Designing a minibinder against a Paenibacillus monooxygenase

The target is an antibiotic biosynthesis monooxygenase from Paenibacillus.

Target sequence: MDIVFVEYKVFPEKRDAYLRWIGAAARADNRFELYEGSEQPDLFVELWRGMDDERYRSFKRERLEPGDPSWGALAEFVPGGLAKVHVWHFRRTEPAG

Starting binder sequence: SSEARERIRRLARKLREKIESIEEPSIESLLAIHEIFVQIREIAETEAPGDREMERLVREAEAAFPGFVARYIAEQEAAQ

Modelled complex:
């Protein structure tokens, strides 16, 4: 099982517009759960499961590409743009021995 | 600054102690631990950008996170 976190803060004044935008992405059958920081308002975490390495590579490219038709608009919500969108990928590994 | 370094050290200890106290990793605990790391990174980036000691402290804190995530994944797969 693989886990991908996508973590960023959004401008407080754009929070409602962000939630509408990301909600539309969720309704398009993207397989992620959205969480907000319990101690840090407007800190958001997307939790994605079940990506293999090939899908993760294309996903990461899409999230980092300015103007990507699906995800490029996120840059407008994030102070500092896509450079402040942090992507984490974890997969099960076998102990080396 | 020395105050920023001290705040980071306190948060890094809090992060380590929280990880050690958790016996059954959950999505809630994973998010809580991740949020502590985000606080550490933010202090280093805003209060001491380019400071090599601060960057080292951030890396040390970050290094604890993959091990905890691996525990979470192993428990999820075992429950399958």
């Amino acid at each position: 099982m693989d886990i991908v976190f996508v973590e960023y803060k959004v401008f407080p004044e754009k929070r409602d517009a962000y939630l509408r935008w990301i909600g539309a992405a969720a309704r398009a059958d993207n397989r992620f759960e959205l969480y907000e920081g319990s101690e840090q308002p407007d800190l958001f975490v997307e939790l994605w499961r079940g990506m293999d390495d090939e899908r993760y590579r294309s996903f990461k490219r899409e999230r980092l590409e300015p103007g990507d038709p699906s995800w490029g608009a996120l840059a407008e919500f994030v102070p500092g743009g896509l450079a402040k969108v942090h992507v984490w990928h974890f997969r099960r590994t076998e102990p080396a021995g | 600054s020395s105050e920023a370094r001290e705040r980071i050290r306190r948060l890094a200890r809090k992060l380590r102690e929280k990880i050690e106290s958790i016996e059954e990793p959950s999505i809630e605990s994973l998010l809580a631990i991740h949020e502590i790391f985000v606080q550490i990174r933010e202090i280093a980036e805003t209060e001491a950008p380019g400071d090599r000691e601060m960057e080292r402290l951030v890396r040390e804190a970050e290094a604890a996170f993959p091990g905890f995530v691996a525990r979470y994944i192993a428990e999820q797969e075992a429950a399958q």

Every structure and outcome here is a model's prediction, and none has been checked by experiment.

1. Q: How does the swap E6R in the binder change binding to the target? A: It is predicted to leave binding about as is. Position 6 lies in the binder's first helix, where neither glutamate nor arginine keeps up any contact with the target. Reversing a charge can matter greatly beside a charged partner, but this side chain has none across the interface. The starting design remains the incumbent, the best design so far.

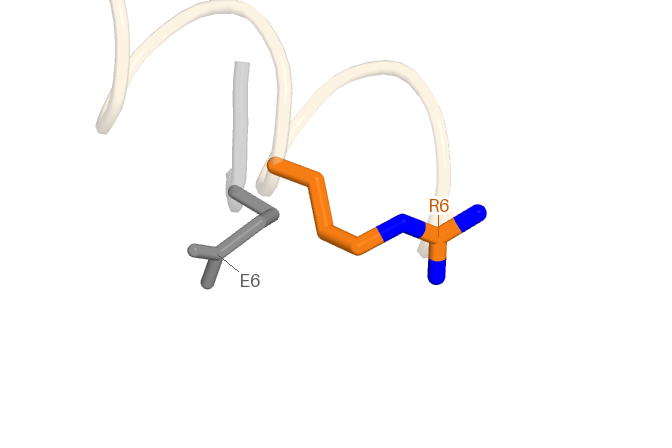
E6R in close-up, with the old side chain in gray and the new one in orange; target residues, blue in these views, are too distant to be drawn here. Each close-up shows one of several predicted models, with close polar atoms joined by dashes; the discussion ignores those that don't recur across predictions.

2. Q: What effect does F37R have on the binder's affinity for the target? A: No discernible effect is predicted. F37, in the second helix, rests against the target's W88, a large aromatic residue on a strand, whereas arginine only grazes it. Elsewhere, the binder's H34 gains a hydrogen bond to the target's E7, and the binder's E62 slips off W88. Either such shifts balance out or the ring at 37 contributes only modestly. The swap is not kept.

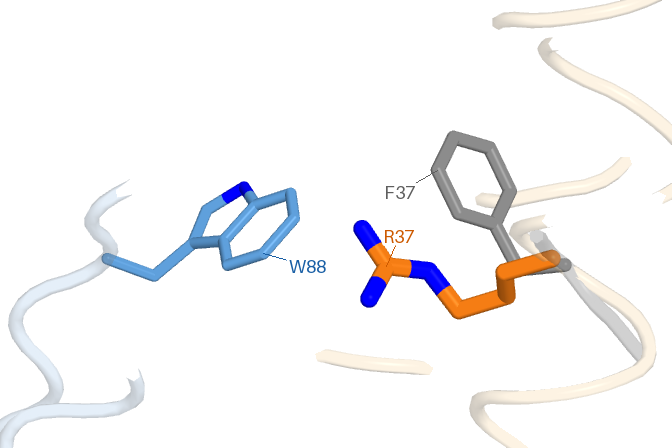
F37R beside the target's W88.

3. Q: If E35F and E45Q were adopted together, would they be worth keeping? A: No, predicted binding declines sharply. The binder's E35, in the second helix, hydrogen-bonds to the backbone of the target's loop residues S38, E39 and Q40, and to the S38 side chain. Phenylalanine lies against the target's E36, G37, L43 and V45, but its ring cannot replace those bonds. Meanwhile, the binder's E45 gives up a salt bridge with the target's K84, which neutral glutamine hardly reaches. Both swaps remove polar interactions, so this mutant cannot tell us which costs more. Neither is kept.

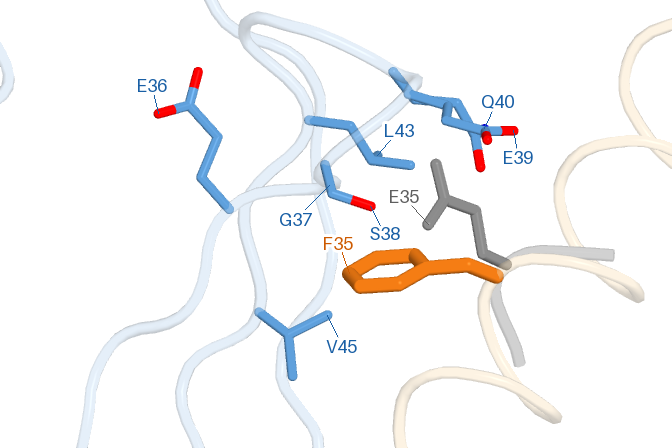
E35F with the target's E36 to Q40, L43 and V45.

4. Q: Does the P66E mutant gain or lose affinity for the target? A: It gains a great deal of predicted affinity. P66, in the binder's third helix, touches only the target's F90. Glutamate keeps that contact, extends along the target's W88 and forms a hydrogen bond with it. The binder's E62 now hydrogen-bonds to W88 too, although its F65 loses touch with F90. Glutamate plausibly suits this spot because its methylene groups can lie against the rings while its carboxylate accepts a bond from the tryptophan's NH. Removing a proline may also let the helix settle better. This mutant becomes the incumbent.

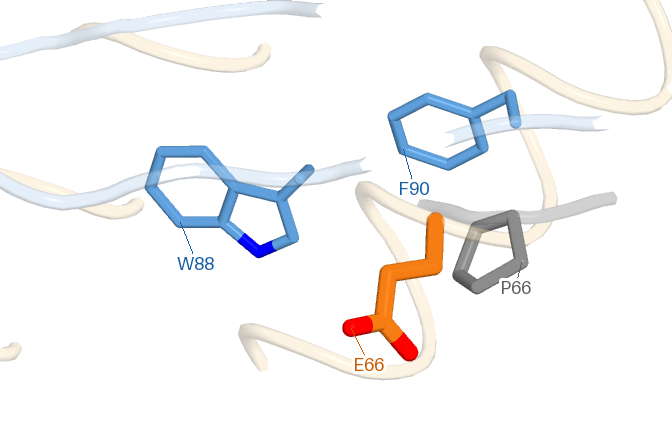
P66E beside the target's W88 and F90.

5. Q: Compared with the new incumbent, does E35A gain or lose affinity? A: It loses affinity in the prediction. Alanine is too short and too nonpolar to make glutamate's hydrogen bonds with the target's S38 to Q40 loop, and it merely brushes Q40. The binder's V38 also parts from the target's E7. Because this swap comes alone, it shows that E35 matters in its own right, probably by anchoring the second helix to the loop. The incumbent keeps its glutamate.

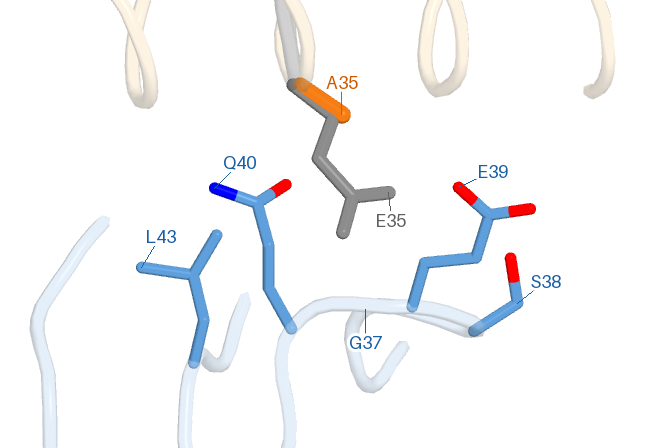
E35A with the target's G37 to Q40 and L43.

6. Q: How does I27L change binding to the target? A: Modelled binding stays about the same. I27, early in the second helix, leans on the target's Y35, and leucine reaches both Y35 and L47. The two side chains are equally large and similarly hydrophobic, so this patch of strand seems content with either. An added contact does not always bring a predicted gain, and the swap is dropped.

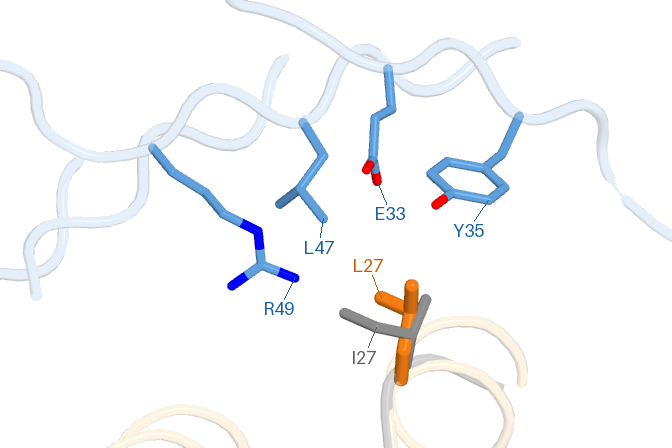
I27L with the target's E33, Y35, L47 and R49.

7. Q: What effect do H34V and E77H together have on affinity? A: Predicted affinity falls steeply. The binder's H34, in the second helix, sits against the target's F5, E7 and W88, and the smaller valine makes only glancing contact with E7 and V45. The binder's F65 loses its contact with F5 as well. Near the end of the third helix, E77 has a salt bridge with the target's R92 and a hydrogen bond to the backbone of its M1. Histidine loses both, though it hydrogen-bonds to R92. A gap at the centre of the interface is a plausible cause, but the two swaps are not separated here. Both are discarded.

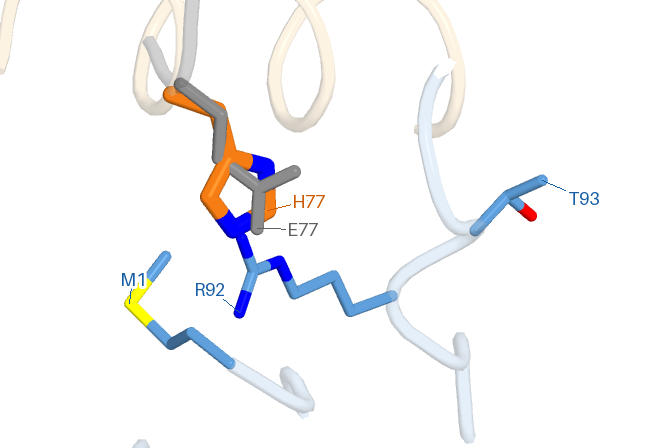
E77H near the target's M1, R92 and T93.

8. Q: Would E3A and S29N be worth keeping for binding purposes? A: Not especially, as computed binding barely changes. The binder's position 3 is in the first helix and its position 29 in the second, and neither holds a lasting contact with the target before or after. Even on a helix that binds, a side chain can be out of play. The incumbent stands.

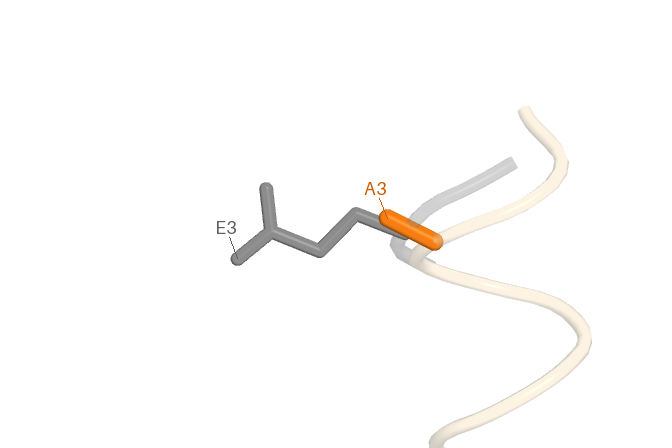
E3A, with no target residue near enough to be drawn.

9. Q: Does the mutant carrying L30Y and F65L gain or lose affinity? A: It is predicted to lose affinity. In the second helix, tyrosine at 30 touches the target's F5 just as leucine does. In the third, F65 lies against both F5 and W88 of the target, while leucine holds on to neither. The binder's H34 also leaves F5, and its V69 moves into contact with it. The missing ring at 65 is a natural suspect, although the bulkier tyrosine may disturb its neighbours too. Neither swap goes forward.

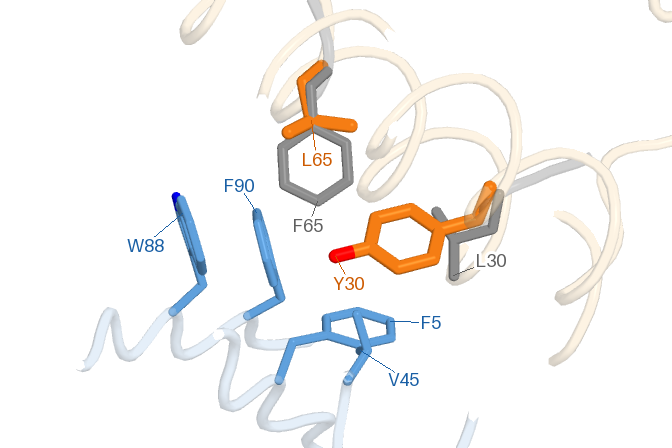
F65L and L30Y with the target's F5, V45, W88 and F90.

10. Q: With L31V and E62F, does the binder gain or lose affinity relative to the incumbent? A: It loses predicted affinity. L31, in the second helix, spans a hydrophobic patch formed by the target's F5, Y35 and V45, of which the shorter valine reaches only Y35. Phenylalanine at 62, in the third helix, trades a hydrogen bond with the target's W88 for nonpolar contact with W88 and F90. At the same time, the binder's F65 and E66 stop lying against W88, so the new ring may be displacing them. Either swap could be responsible, and both are dropped.

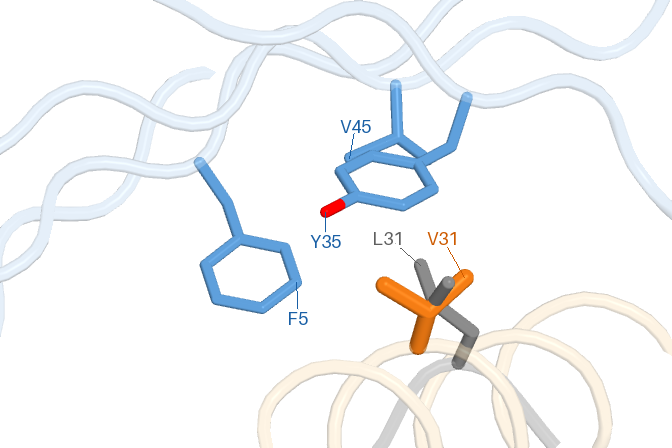
L31V with the target's F5, Y35 and V45.

11. Q: How do E35H and F37P change binding to the target? A: They erode predicted binding severely. The model cannot place this mutant on the target with any confidence, so there are no new contacts to interpret. Histidine removes the carboxylate that grips the target's S38 to Q40 loop. Proline removes a ring from beside the target's W88 and, lacking a backbone NH, may distort the middle of the second helix. Both are reasonable explanations, and the incumbent is unchanged.

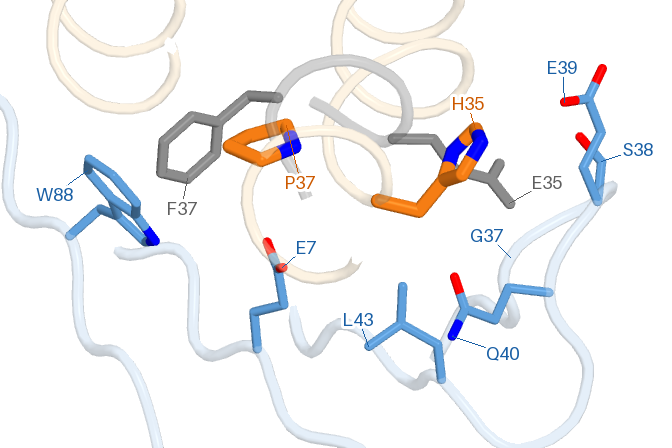
E35H and F37P with the target's E7, G37 to Q40, L43 and W88.

12. Q: What effect do E42D and E77A have on affinity? A: The model shows no appreciable effect. At the binder's position 42, in the second helix, aspartate preserves glutamate's salt bridge with the target's K9 despite being shorter. Alanine at 77 gives up the salt bridge with the target's R92 and the hydrogen bond to its M1. These bonds at the edge of the interface therefore appear dispensable, which points toward H34V as the likelier cause of the loss in mutant 7. With nothing gained, neither swap is kept.

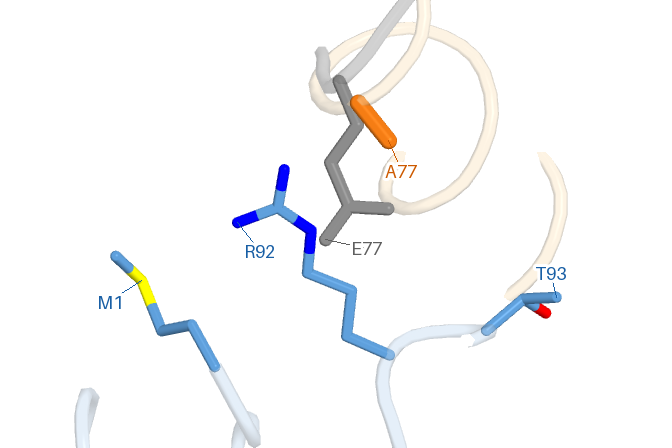
E77A near the target's M1, R92 and T93.

13. Q: If F37M and F65V were adopted, would they be worth keeping? A: No, binding is expected to decline greatly. Methionine at 37 still touches the target's W88, but valine at 65 falls away from both F5 and W88. The binder's H34 and E66 no longer rest on W88, and its E62 touches that ring without a hydrogen bond. Since position 37 tolerates even arginine, and mutant 9 also suffers with a smaller residue at 65, F65V is the more probable cause. Both phenylalanines stay in the incumbent.

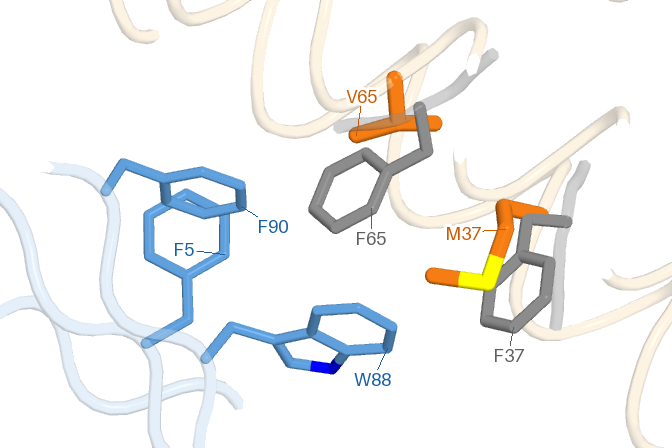
F65V and F37M with the target's F5, W88 and F90.

14. Q: Does the mutant with F37Y and A70P gain or lose affinity? A: It gains affinity in the prediction. Tyrosine at 37 keeps an aromatic ring against the target's W88, with no hydrogen bond to the target seen for its hydroxyl. Position 70, in the third helix, stays clear of the target as either alanine or proline. Elsewhere, the binder's E35 picks up contact with the target's L43, and its I73 leaves F90. The contacts do not explain the gain, and neither swap can be credited alone. Both are carried forward in the new incumbent.

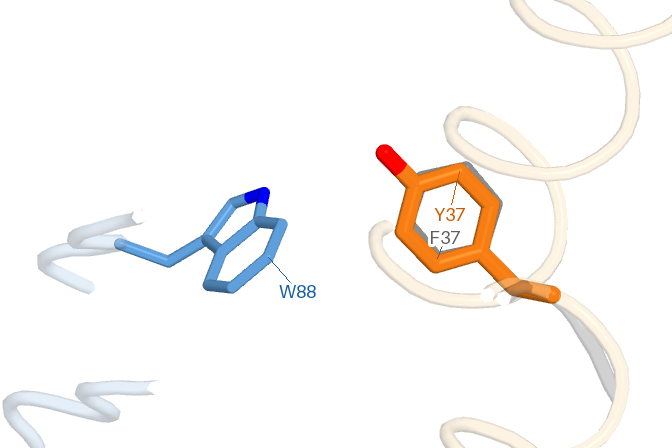
F37Y beside the target's W88.

15. Q: Made on this incumbent, does E6R gain or lose affinity? A: Neither, as predicted affinity is essentially conserved. Just as in mutant 1, this first-helix position does not engage the target with either charge. The swaps adopted since then have given it no new role, and the glutamate stays.

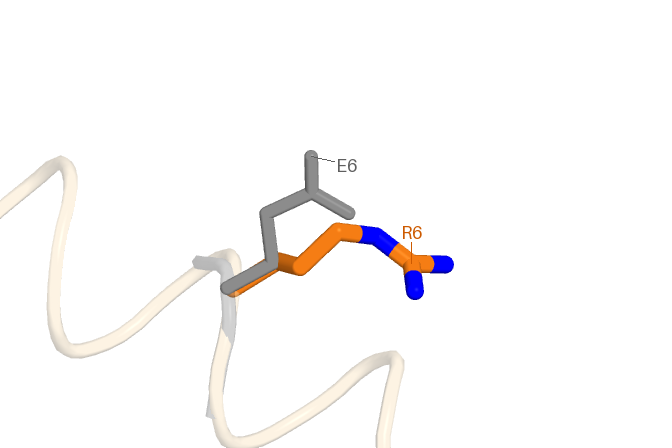
E6R, with no target residue within drawing range.

16. Q: How do K14R and Y72W change binding to the target? A: They leave computed binding much as it is. K14, in the first helix, has no persistent partner on the target, whereas arginine forms a salt bridge with the target's E39. In the third helix, Y72 touches the target's I3 and hydrogen-bonds to its R49. Tryptophan keeps I3 and adds L47, but loses the hydrogen bond. These changes may offset one another, or each may be small. Neither swap is adopted.

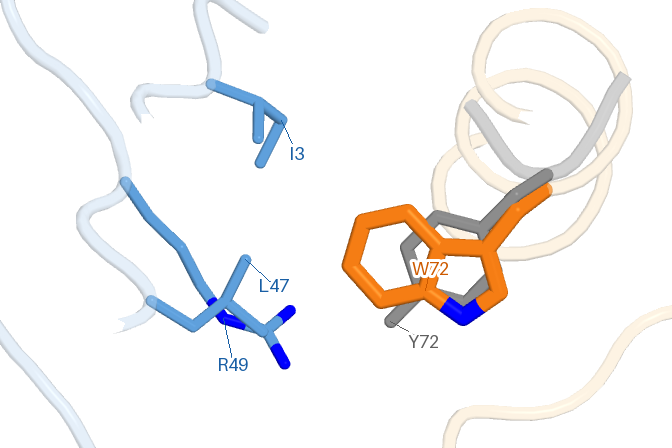
Y72W with the target's I3, L47 and R49.

17. Q: What effect do K14R and H34L together have on affinity? A: Predicted affinity decreases. Arginine at 14 again pairs with the target's E39. Leucine at 34 keeps contact with the target's W88 and adds V45, but loses histidine's contacts with F5 and E7. The binder's L31 also leaves F5, and its E35 ends up close to the like-charged E39 of the target. As K14R does no evident harm in mutant 16, H34L is the likelier cause. Histidine's flat, polar ring probably suits a site that is part aromatic and part acidic better than leucine or valine does. The incumbent is retained.

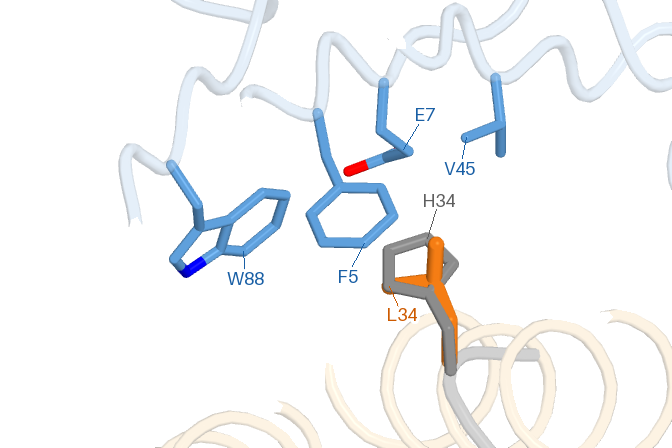
H34L with the target's F5, E7, V45 and W88.

The best design overall is mutant 14, which carries F37Y, P66E and A70P. It is predicted to bind far better than the starting design, and its interface is modelled with confidence.

Final binder sequence: SSEARERIRRLARKLREKIESIEEPSIESLLAIHEIYVQIREIAETEAPGDREMERLVREAEAAFEGFVPRYIAEQEAAQ

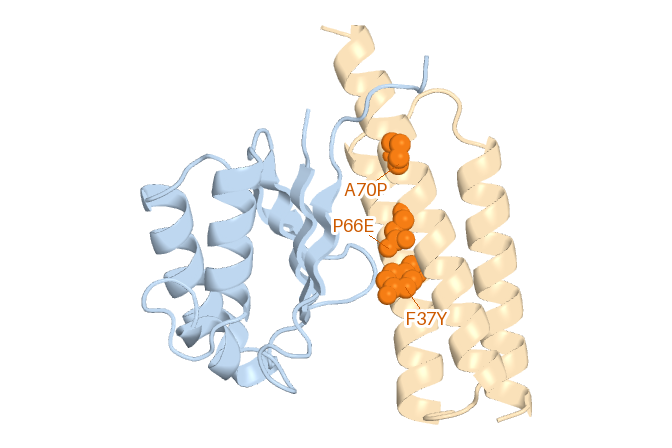
The whole final complex, with the target in pale blue, the binder in pale orange and the side chains that differ from the start as orange spheres.

What does this target want from a binder? The predictions favor two helices laid across its strands, covering F5, W88 and F90 while holding the S38 to Q40 loop. On the binder, the best evidence is for two glutamates: E35, which hydrogen-bonds to that loop, and E66, which lies along W88 and hydrogen-bonds to it. Paired swaps also suggest keeping histidine at 34 beside the target's F5, E7 and W88, and phenylalanine at 65 against F5 and W88. More tentatively, they favor leucine at 31 for the hydrophobic patch and glutamate at 62 beside W88. Tyrosine at 37 and proline at 70 are favored as a pair, for reasons that remain unclear.

The predictions allow more freedom at binder positions 3, 6, 14, 27, 29, 42, 72 and 77, where the conservative or peripheral swaps tried can leave the result about level. They argue against giving up the carboxylate at 35, putting smaller or aliphatic side chains at 34 or 65, and probably placing proline in the middle of the second helix. Extra contacts at the rim bring no evident predicted gain, so the fit around the target's aromatic residues and the hydrogen bonds to its loop should come first.